# A minibinder on the strand and helix of a STAS/SEC14 domain

The binder covers an exposed β-strand and the neighboring helix of a STAS/SEC14 domain-containing protein from Burkholderiales. The strand offers backbone hydrogen bonds, while the helix presents alanines and leucines bordered by basic side chains. All structures here are computed, and every effect reflects a predicted assessment of the interface, not a measurement.

Target sequence: MSSGPALPPSRHPVVKPSFGRVSVGVHGRVMVSIAEGPFDAPLMAAVKRAVALAGKRLPADRRFGDLLEIRGSLQMDADALQELRASIDAFGSRGIVSLSTVFLVRPGLPGIERLPALMDIWRASRPVRRADNFETAWALVNADLAAAGLPTQEPPVRR

Starting binder, 67 residues: MSRFVIFTVELLERDPDSGPPRFRVRLQYRDDGGDTTVEKEYTVDDVDDIFDAFDDEEEEEEEEEEE

Predicted structure:
Amino acid sequence: MSSGPALPPSRHPVVKPSFGRVSVGVHGRVMVSIAEGPFDAPLMAAVKRAVALAGKRLPADRRFGDLLEIRGSLQMDADALQELRASIDAFGSRGIVSLSTVFLVRPGLPGIERLPALMDIWRASRPVRRADNFETAWALVNADLAAAGLPTQEPPVRR
Amino acid sequence: MSRFVIFTVELLERDPDSGPPRFRVRLQYRDDGGDTTVEKEYTVDDVDDIFDAFDDEEEEEEEEEEE
């Protein structure tokens, strides 16, 4: 009996399964992502597609700011890490590299000791900065836009 | 073009008897020239089913047809 009683869907998703979720958005000249760990290779591959498609909304001159907020945990197995490195390399080979990337990570994030190694993946091709709150992170994004001779912009609306 | 986009990808809990992983994909975007935000949500085995469809719609822009 492969399916005895028909059970309703679980009604206790109080804690989301730890399979991960990533949103990627483009707001004017800034890509804003919220990555909620853990991260496995299938998720990272799906995210690559989202980033590629969202990137089509970036200005044609390819000069853009990048804000990556990380939540949940920094758990990432070797296959996920390889997928991420491959994605960064693939975008770089297409000339799609942010002016800088600002990591928004609150103190106390589970796995935060892995953050320097994670940031190093981006640092190979662009300046990387870290902030622990959104206001500071956005100010850093705007500072990098201004240093490139671009107008600063208003942050997206946060809930 | 004033198109605004946010894509959200979530890996859902896998049933080991279900085969490949399942994803929840949410699209949020502003329609062409409009001030209305569209939100759509899907559950799929392959995110390309959604992203390829969205990409085709986005390429409805008038191309400069040299012919």

The binder's first strand pairs with the target's between Gly20 and Val26, and the binder's helix lies against target Ala46, Arg49, Leu53 and Lys56. Each variant is built on the best design so far, the incumbent, and compared with it. All mutations are in the binder.

## The paired strand and its supporting structure

Arg14→Pro changes a loop residue that only grazes target Phe19. The predicted effect is strongly negative, and the model cannot place the binder reliably. So marginal a contact hardly explains this, though proline may restrict the loop unfavorably in this background.

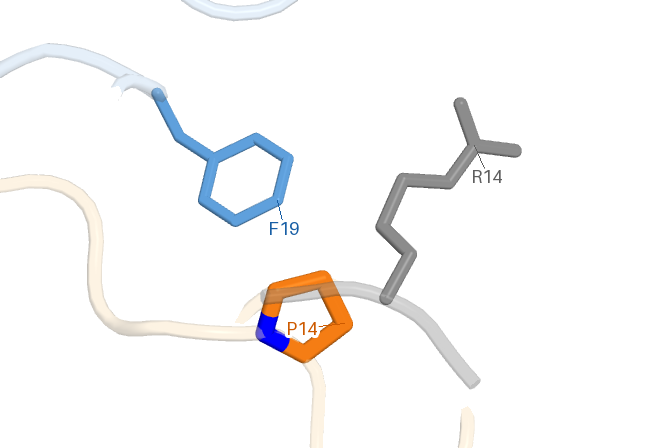
Arg14→Pro near target Phe19, with the variant laid onto the earlier pose; in close-ups the old side chain is gray, the new one orange and target residues blue. Here and below, any dashes link polar atoms that lie close in one sampled model; the description keeps to bonds found in a majority of the models.

Val44→Phe alters a position in the third strand with no consistent target contact. The modelled interface improves, and this variant becomes the incumbent. Phe44 makes no consistent contact either, but the pose shifts: binder Phe4 gains target Gly25, Val26 and Val32, while binder Val5, Ile6 and Phe7 give up some packing. The benefit is presumably indirect, perhaps through the binder's own core.

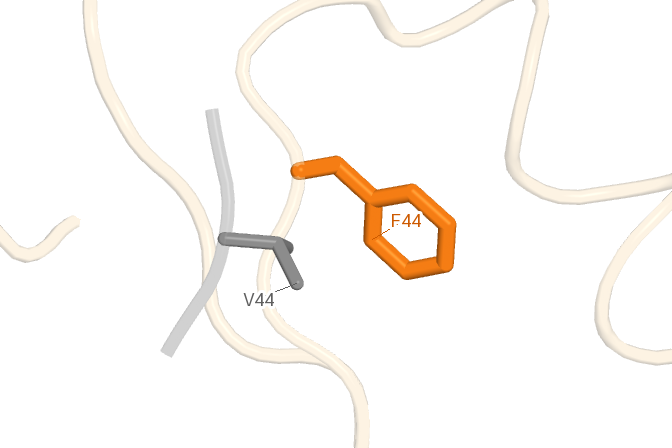
Val44→Phe, with no target residue close enough to be drawn.

Phe7→Tyr adds a hydroxyl to a first-strand residue that hydrogen-bonds through its backbone to target Val24 and rests against target Leu53 and Ala54. It is predicted to be strongly deleterious, leaving the docking uncertain. Probably this nonpolar patch gives the hydroxyl neither room nor a partner.

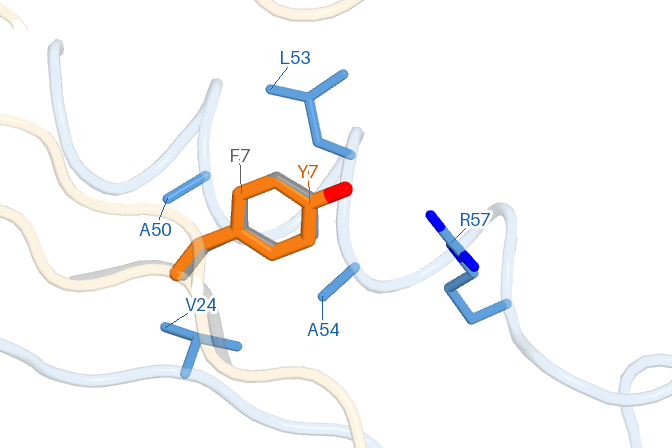
Phe7→Tyr among target Val24, Ala50, Leu53, Ala54 and Arg57.

Phe7→Tyr + Leu11→Met + Phe23→Leu combines that substitution with two others. Leu11 makes a backbone hydrogen bond to target Gly20, and Phe23, in the second strand, touches target Pro42 and Ala46. The modelled interface deteriorates sharply, with no dependable binding mode. Tyrosine alone could account for that, so we learn little about its companions.

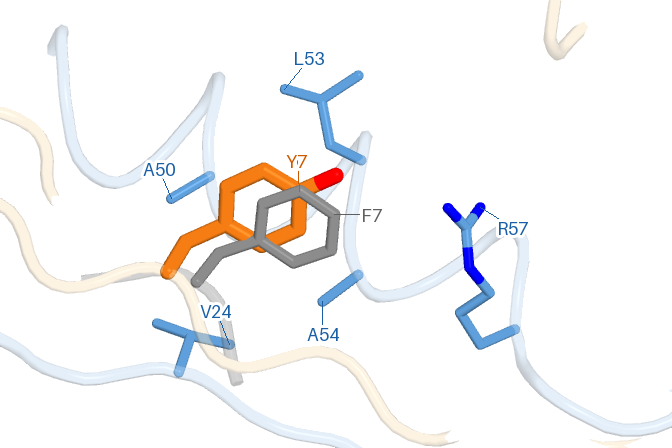
Phe7→Tyr from the triple mutant, beside target Val24, Leu53 and Ala54.

In Phe7→Tyr + Arg14→Pro + Ser18→Pro, the same strand position changes along with two loop residues. In the incumbent, Arg14 contacts target Phe19 and forms a salt bridge with target Asp40, while binder Ser18 has no regular partner. The predicted effect is large and negative, and placement is again unreliable. Tyrosine is a suspect, but the prolines' contributions cannot be separated from it.

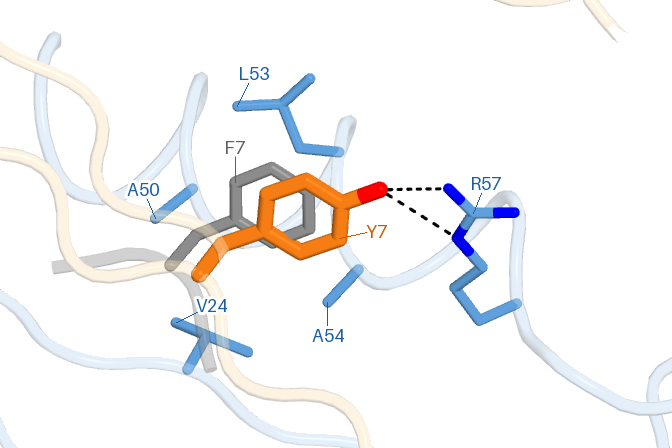
Phe7→Tyr near target Ala50, Leu53 and Ala54.

## The helix face and its surroundings

Val47→Ala trims a side chain on the binder's helix that sits against target Ala45, Ala46 and Arg49. This is predicted to be highly deleterious. Ala47 no longer keeps contact with the target, and binder Phe4 and Val9 lose target Val32 and Ala46, respectively. Target alanines offer little reach, so the binder apparently has to supply the bulk.

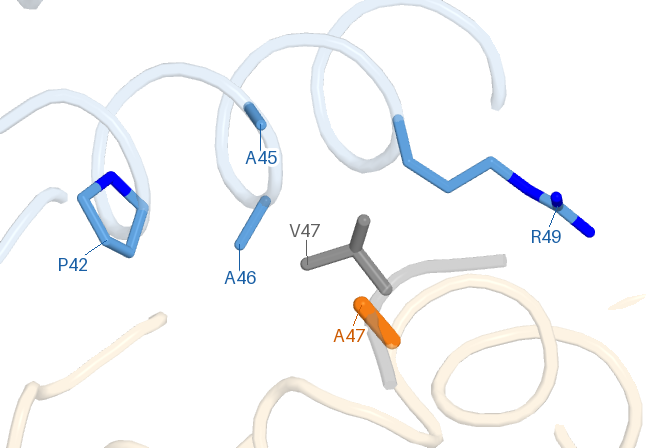
Val47→Ala opposite target Pro42, Ala45, Ala46 and Arg49.

One helical turn along, Ile50→Thr replaces a residue touching target Ala46 and Arg49. The modelled interface deteriorates severely, and no trustworthy pose emerges. Threonine is shorter and more polar, so it probably fills this space between the helices poorly.

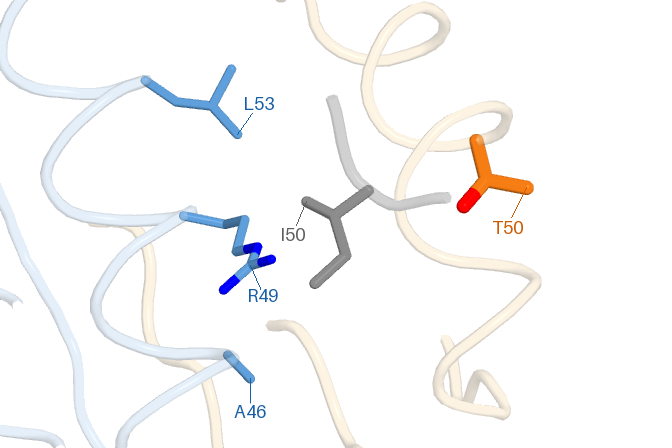
Ile50→Thr near target Ala46, Arg49 and Leu53, with the variant laid onto the earlier pose.

Phe7→Tyr + Leu11→Met + Pro21→Ser involves the ring beside target Leu53 and Ala54, the strand residue bonded to target Gly20, and a loop proline resting on target Pro42. The predicted effect is strongly negative. Tyr7 keeps the old contacts, Met11 reaches target Phe19, Asp40, Pro42 and Leu43, and Ser21 only brushes target Pro42. The pose shifts, and binder Phe4 loses target Gly25, Val26 and Val32. Whatever methionine adds, it does not rescue this combination.

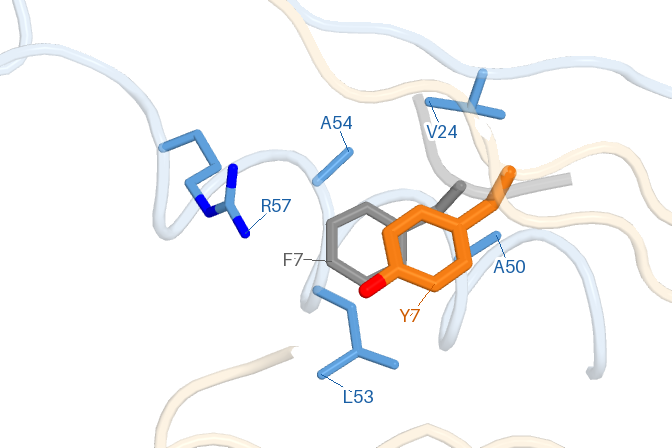
Phe7→Tyr with target Val24, Leu53, Ala54 and Arg57.

Gln28→Ile + Glu62→Ala + Glu65→Gln changes one second-strand residue and two in the acidic end of the helix, none in sustained contact with the target. The set is predicted to be very deleterious, with the binder's position left in doubt. The contacts offer no explanation; altered folding or reduced attraction to the basic target surface are possibilities.

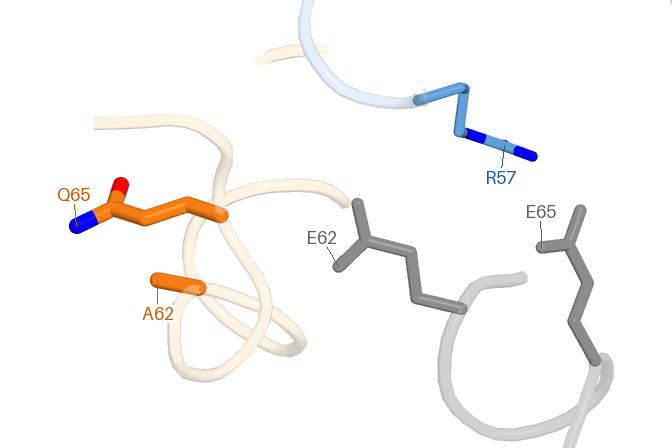
Glu62→Ala and Glu65→Gln with target Arg57, the variant laid onto the earlier pose.

## The rim and the helix contacts

Phe4→Trp + Pro21→Ile + Glu58→Ile alters the rim. Phe4, in the first strand, nestles among target Gly25, Val26, His27, Val32 and Pro156; Pro21 touches target Pro42; and Glu58, in the helix, skims target Lys56 and Arg57. The combination is predicted to be neutral, and the incumbent stays. Trp4 retains only target His27, and Ile21 keeps target Pro42. Ile58 lies against both basic residues, with a backbone hydrogen bond to target Lys56, while binder Tyr29 and Arg30 lose their hydrogen bonds to the target. Gains and losses may cancel.

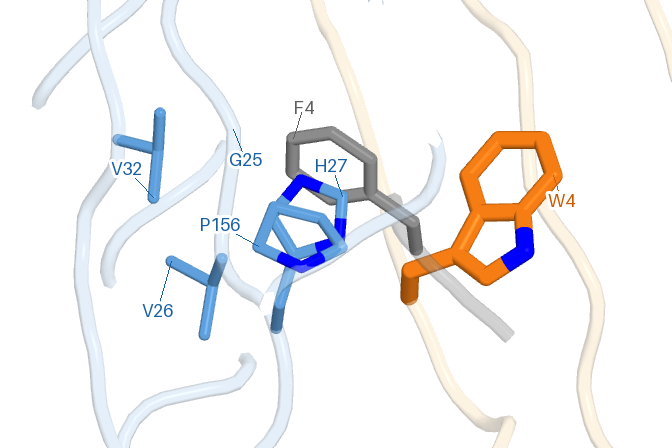
Phe4→Trp among target Gly25, Val26, His27, Val32 and Pro156.

Ile50→Val removes a single carbon from the side chain that meets target Ala46 and Arg49. The modelled interface deteriorates greatly. Val50 falls out of regular contact, and distant binder Phe4 loses target Gly25, Val32 and Pro156. Since valine is still nonpolar and branched, isoleucine's extra reach seems to matter.

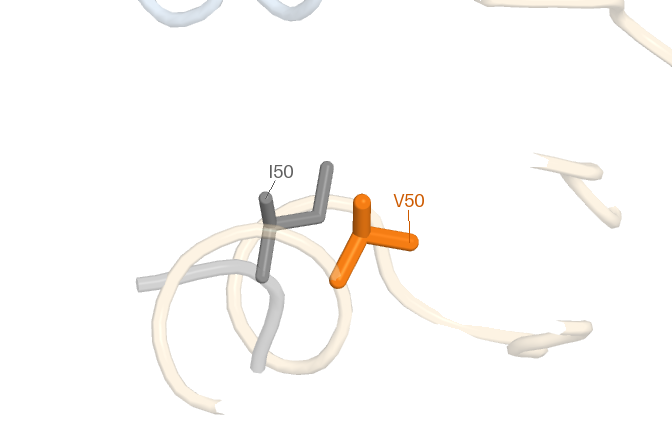
Ile50→Val, with the old binder laid onto the new pose and no target residue close enough to be drawn.

Ile50→Gln puts a longer, polar side chain at the same contact with target Ala46 and Arg49. The predicted effect is heavily negative, and the model finds no convincing placement. Together, threonine, valine and glutamine suggest that this position needs both length and nonpolar character.

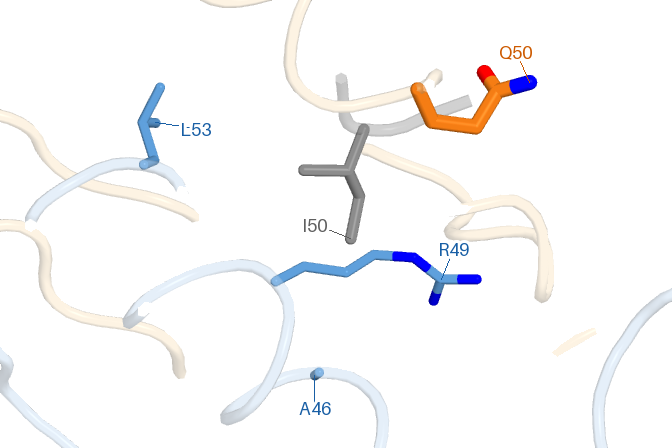
Ile50→Gln beside target Ala46, Arg49 and Leu53.

Val5→Leu + Glu10→Arg + Asp31→Glu modifies the binder's sheet. Val5 pairs through its backbone with target Val26 and touches target Arg57; Glu10 grazes target Gly20 and Arg21; and Asp31 brushes target Val157. This variant is predicted to be strongly deleterious and cannot be docked with confidence. Leucine favors strands less than valine does, and Arg10 could repel target Arg21, but neither effect is isolated.

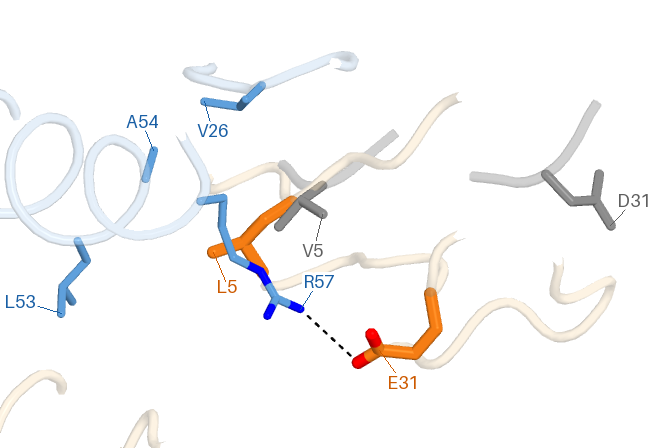
Val5→Leu and Asp31→Glu with target Val26, Leu53, Ala54 and Arg57.

Asp48→Phe exchanges the helix residue that forms a salt bridge with target Arg49 for an aromatic one. The modelled interface deteriorates markedly. Phe48 does contact target Ala45, Ala46 and Arg49, but the pose shifts and binder Phe4 leaves target Gly25, Val26 and Val32. The added packing seems a poor substitute for the charge pair.

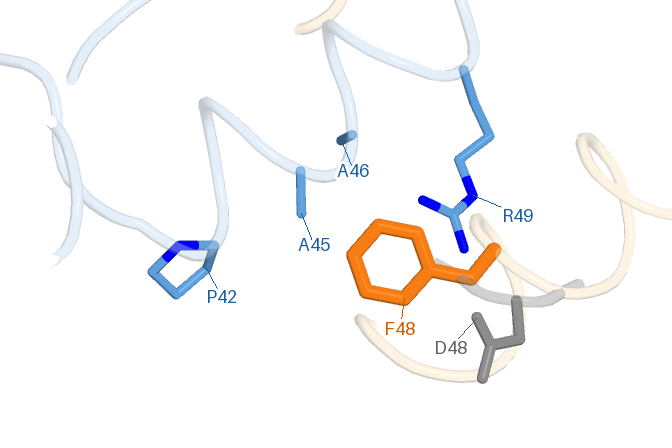
Asp48→Phe facing target Pro42, Ala45, Ala46 and Arg49.

## The loop and the nonpolar center

Leu11→Met + Arg14→Pro + Pro20→Leu reworks the end of the first strand and the following loop. Leu11 bonds to the backbone of target Gly20, Arg14 engages target Phe19 and Asp40, and Pro20 has no lasting target contact. The predicted effect is positive, and these mutations join Phe44 in the new incumbent.

Met11 keeps the backbone bond and adds contacts with target Phe19, Pro42 and Leu43, while Pro14 and Leu20 have no regular partners. Binder Val9 gains target Leu43, and binder Glu13 gains target Phe19. Flexible methionine settling into a nonpolar corner is a plausible cause, though no variant isolates it. Pro14, damaging alone in the starting design, is evidently tolerated in this context.

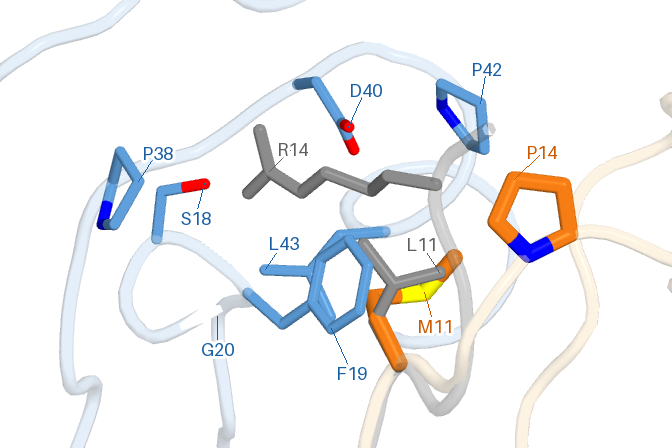
Leu11→Met and Arg14→Pro near target Phe19, Gly20, Asp40, Pro42 and Leu43.

Val47→Ile enlarges the side chain facing target Ala45, Ala46 and Arg49. It is predicted to be neutral and is not carried forward. Ile47 keeps the same partners, while binder Arg30 gains packing with target Val157 and binder Val9 loses target Leu43. Valine apparently already provides the bulk that alanine lacks.

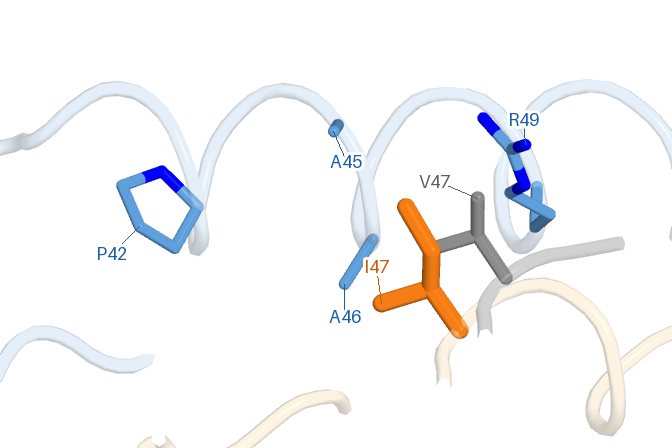
Val47→Ile opposite target Pro42, Ala45, Ala46 and Arg49.

Phe7→Tyr + Asp56→Arg + Glu61→Leu changes the ring next to target Leu53 and Ala54, along with two helix residues that lack persistent target contacts. The predicted effect is large and negative. Tyr7 preserves the old contacts and neither Arg56 nor Leu61 gains any, but binder Tyr29 and Arg30 lose their hydrogen bonds to target Arg57 and Val157. The hydroxyl, the reduced negative charge or both could be responsible.

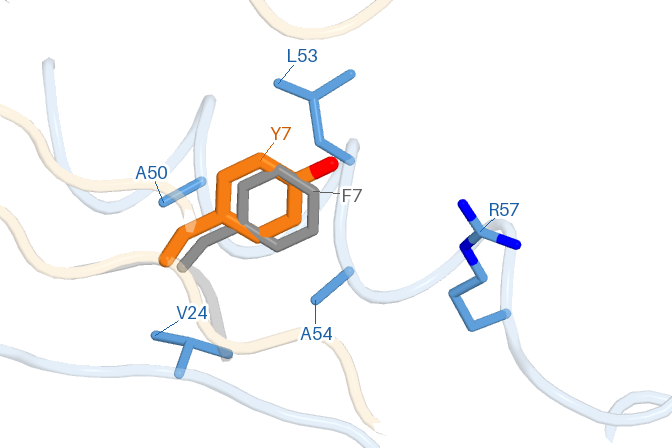
Phe7→Tyr beside target Val24, Leu53, Ala54 and Arg57.

Phe7→Tyr + Ser18→Pro + Phe23→Leu alters that ring, a loop serine with no consistent partner, and a phenylalanine touching target Ala46. The modelled interface deteriorates substantially. Tyr7 adds target Ala50 to its contacts, Pro18 stays unengaged, and Leu23 hardly reaches target Ala46. Binder Phe4 loses target Gly25, Val26 and Val32. Every variant containing Tyr7 fares badly, which suggests a cost that retained contacts do not reveal.

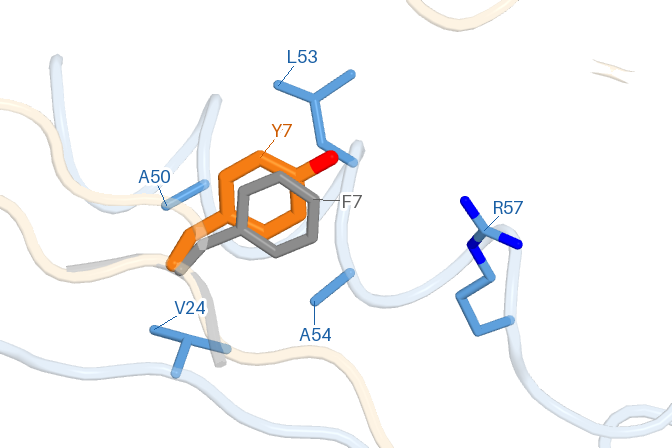
Phe7→Tyr surrounded by target Val24, Ala50, Leu53, Ala54 and Arg57.

## What the target wants from a binder

The best design carries Leu11→Met + Arg14→Pro + Pro20→Leu + Val44→Phe. Its interface is modelled with confidence and is predicted to be much better than the starting one.

Final sequence: MSRFVIFTVEMLEPDPDSGLPRFRVRLQYRDDGGDTTVEKEYTFDDVDDIFDAFDDEEEEEEEEEEE

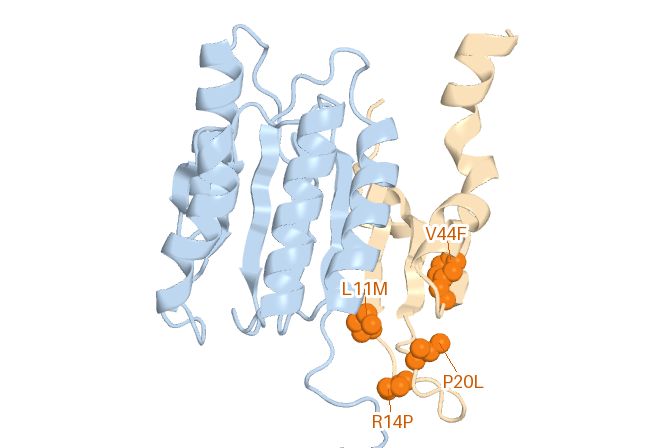
The final complex, with the target pale blue, the binder pale orange and side chains that differ from the start as orange spheres.

The predictions favor a binder strand whose residues 5, 7, 9 and 11 pair with the backbone of target Val26, Val24, Val22 and Gly20, with nonpolar side chains along that face. Binder position 7 prefers phenylalanine beside target Leu53 and Ala54, and the best design has methionine at 11, against target Phe19, Pro42 and Leu43. Binder Phe4 covers the other end, around target His27 and Val32, although tryptophan is tolerated in one combination.

On the binder's helix, the predictions favor valine or isoleucine at 47, isoleucine at 50, and aspartate at 48 to meet target Arg49. Binder Phe51 and Phe54, never varied here, cover target Leu53. Away from the contact surface, phenylalanine is preferred to valine at binder position 44.

The changes to avoid, according to these models, are a hydroxyl on the ring at binder position 7, alanine at 47, shorter or polar residues at 50, and trading the salt bridge at 48 for aromatic bulk. Stripping acidic residues from the binder's helix also calls for caution, although the evidence beyond position 48 comes only from combined mutations and is mixed.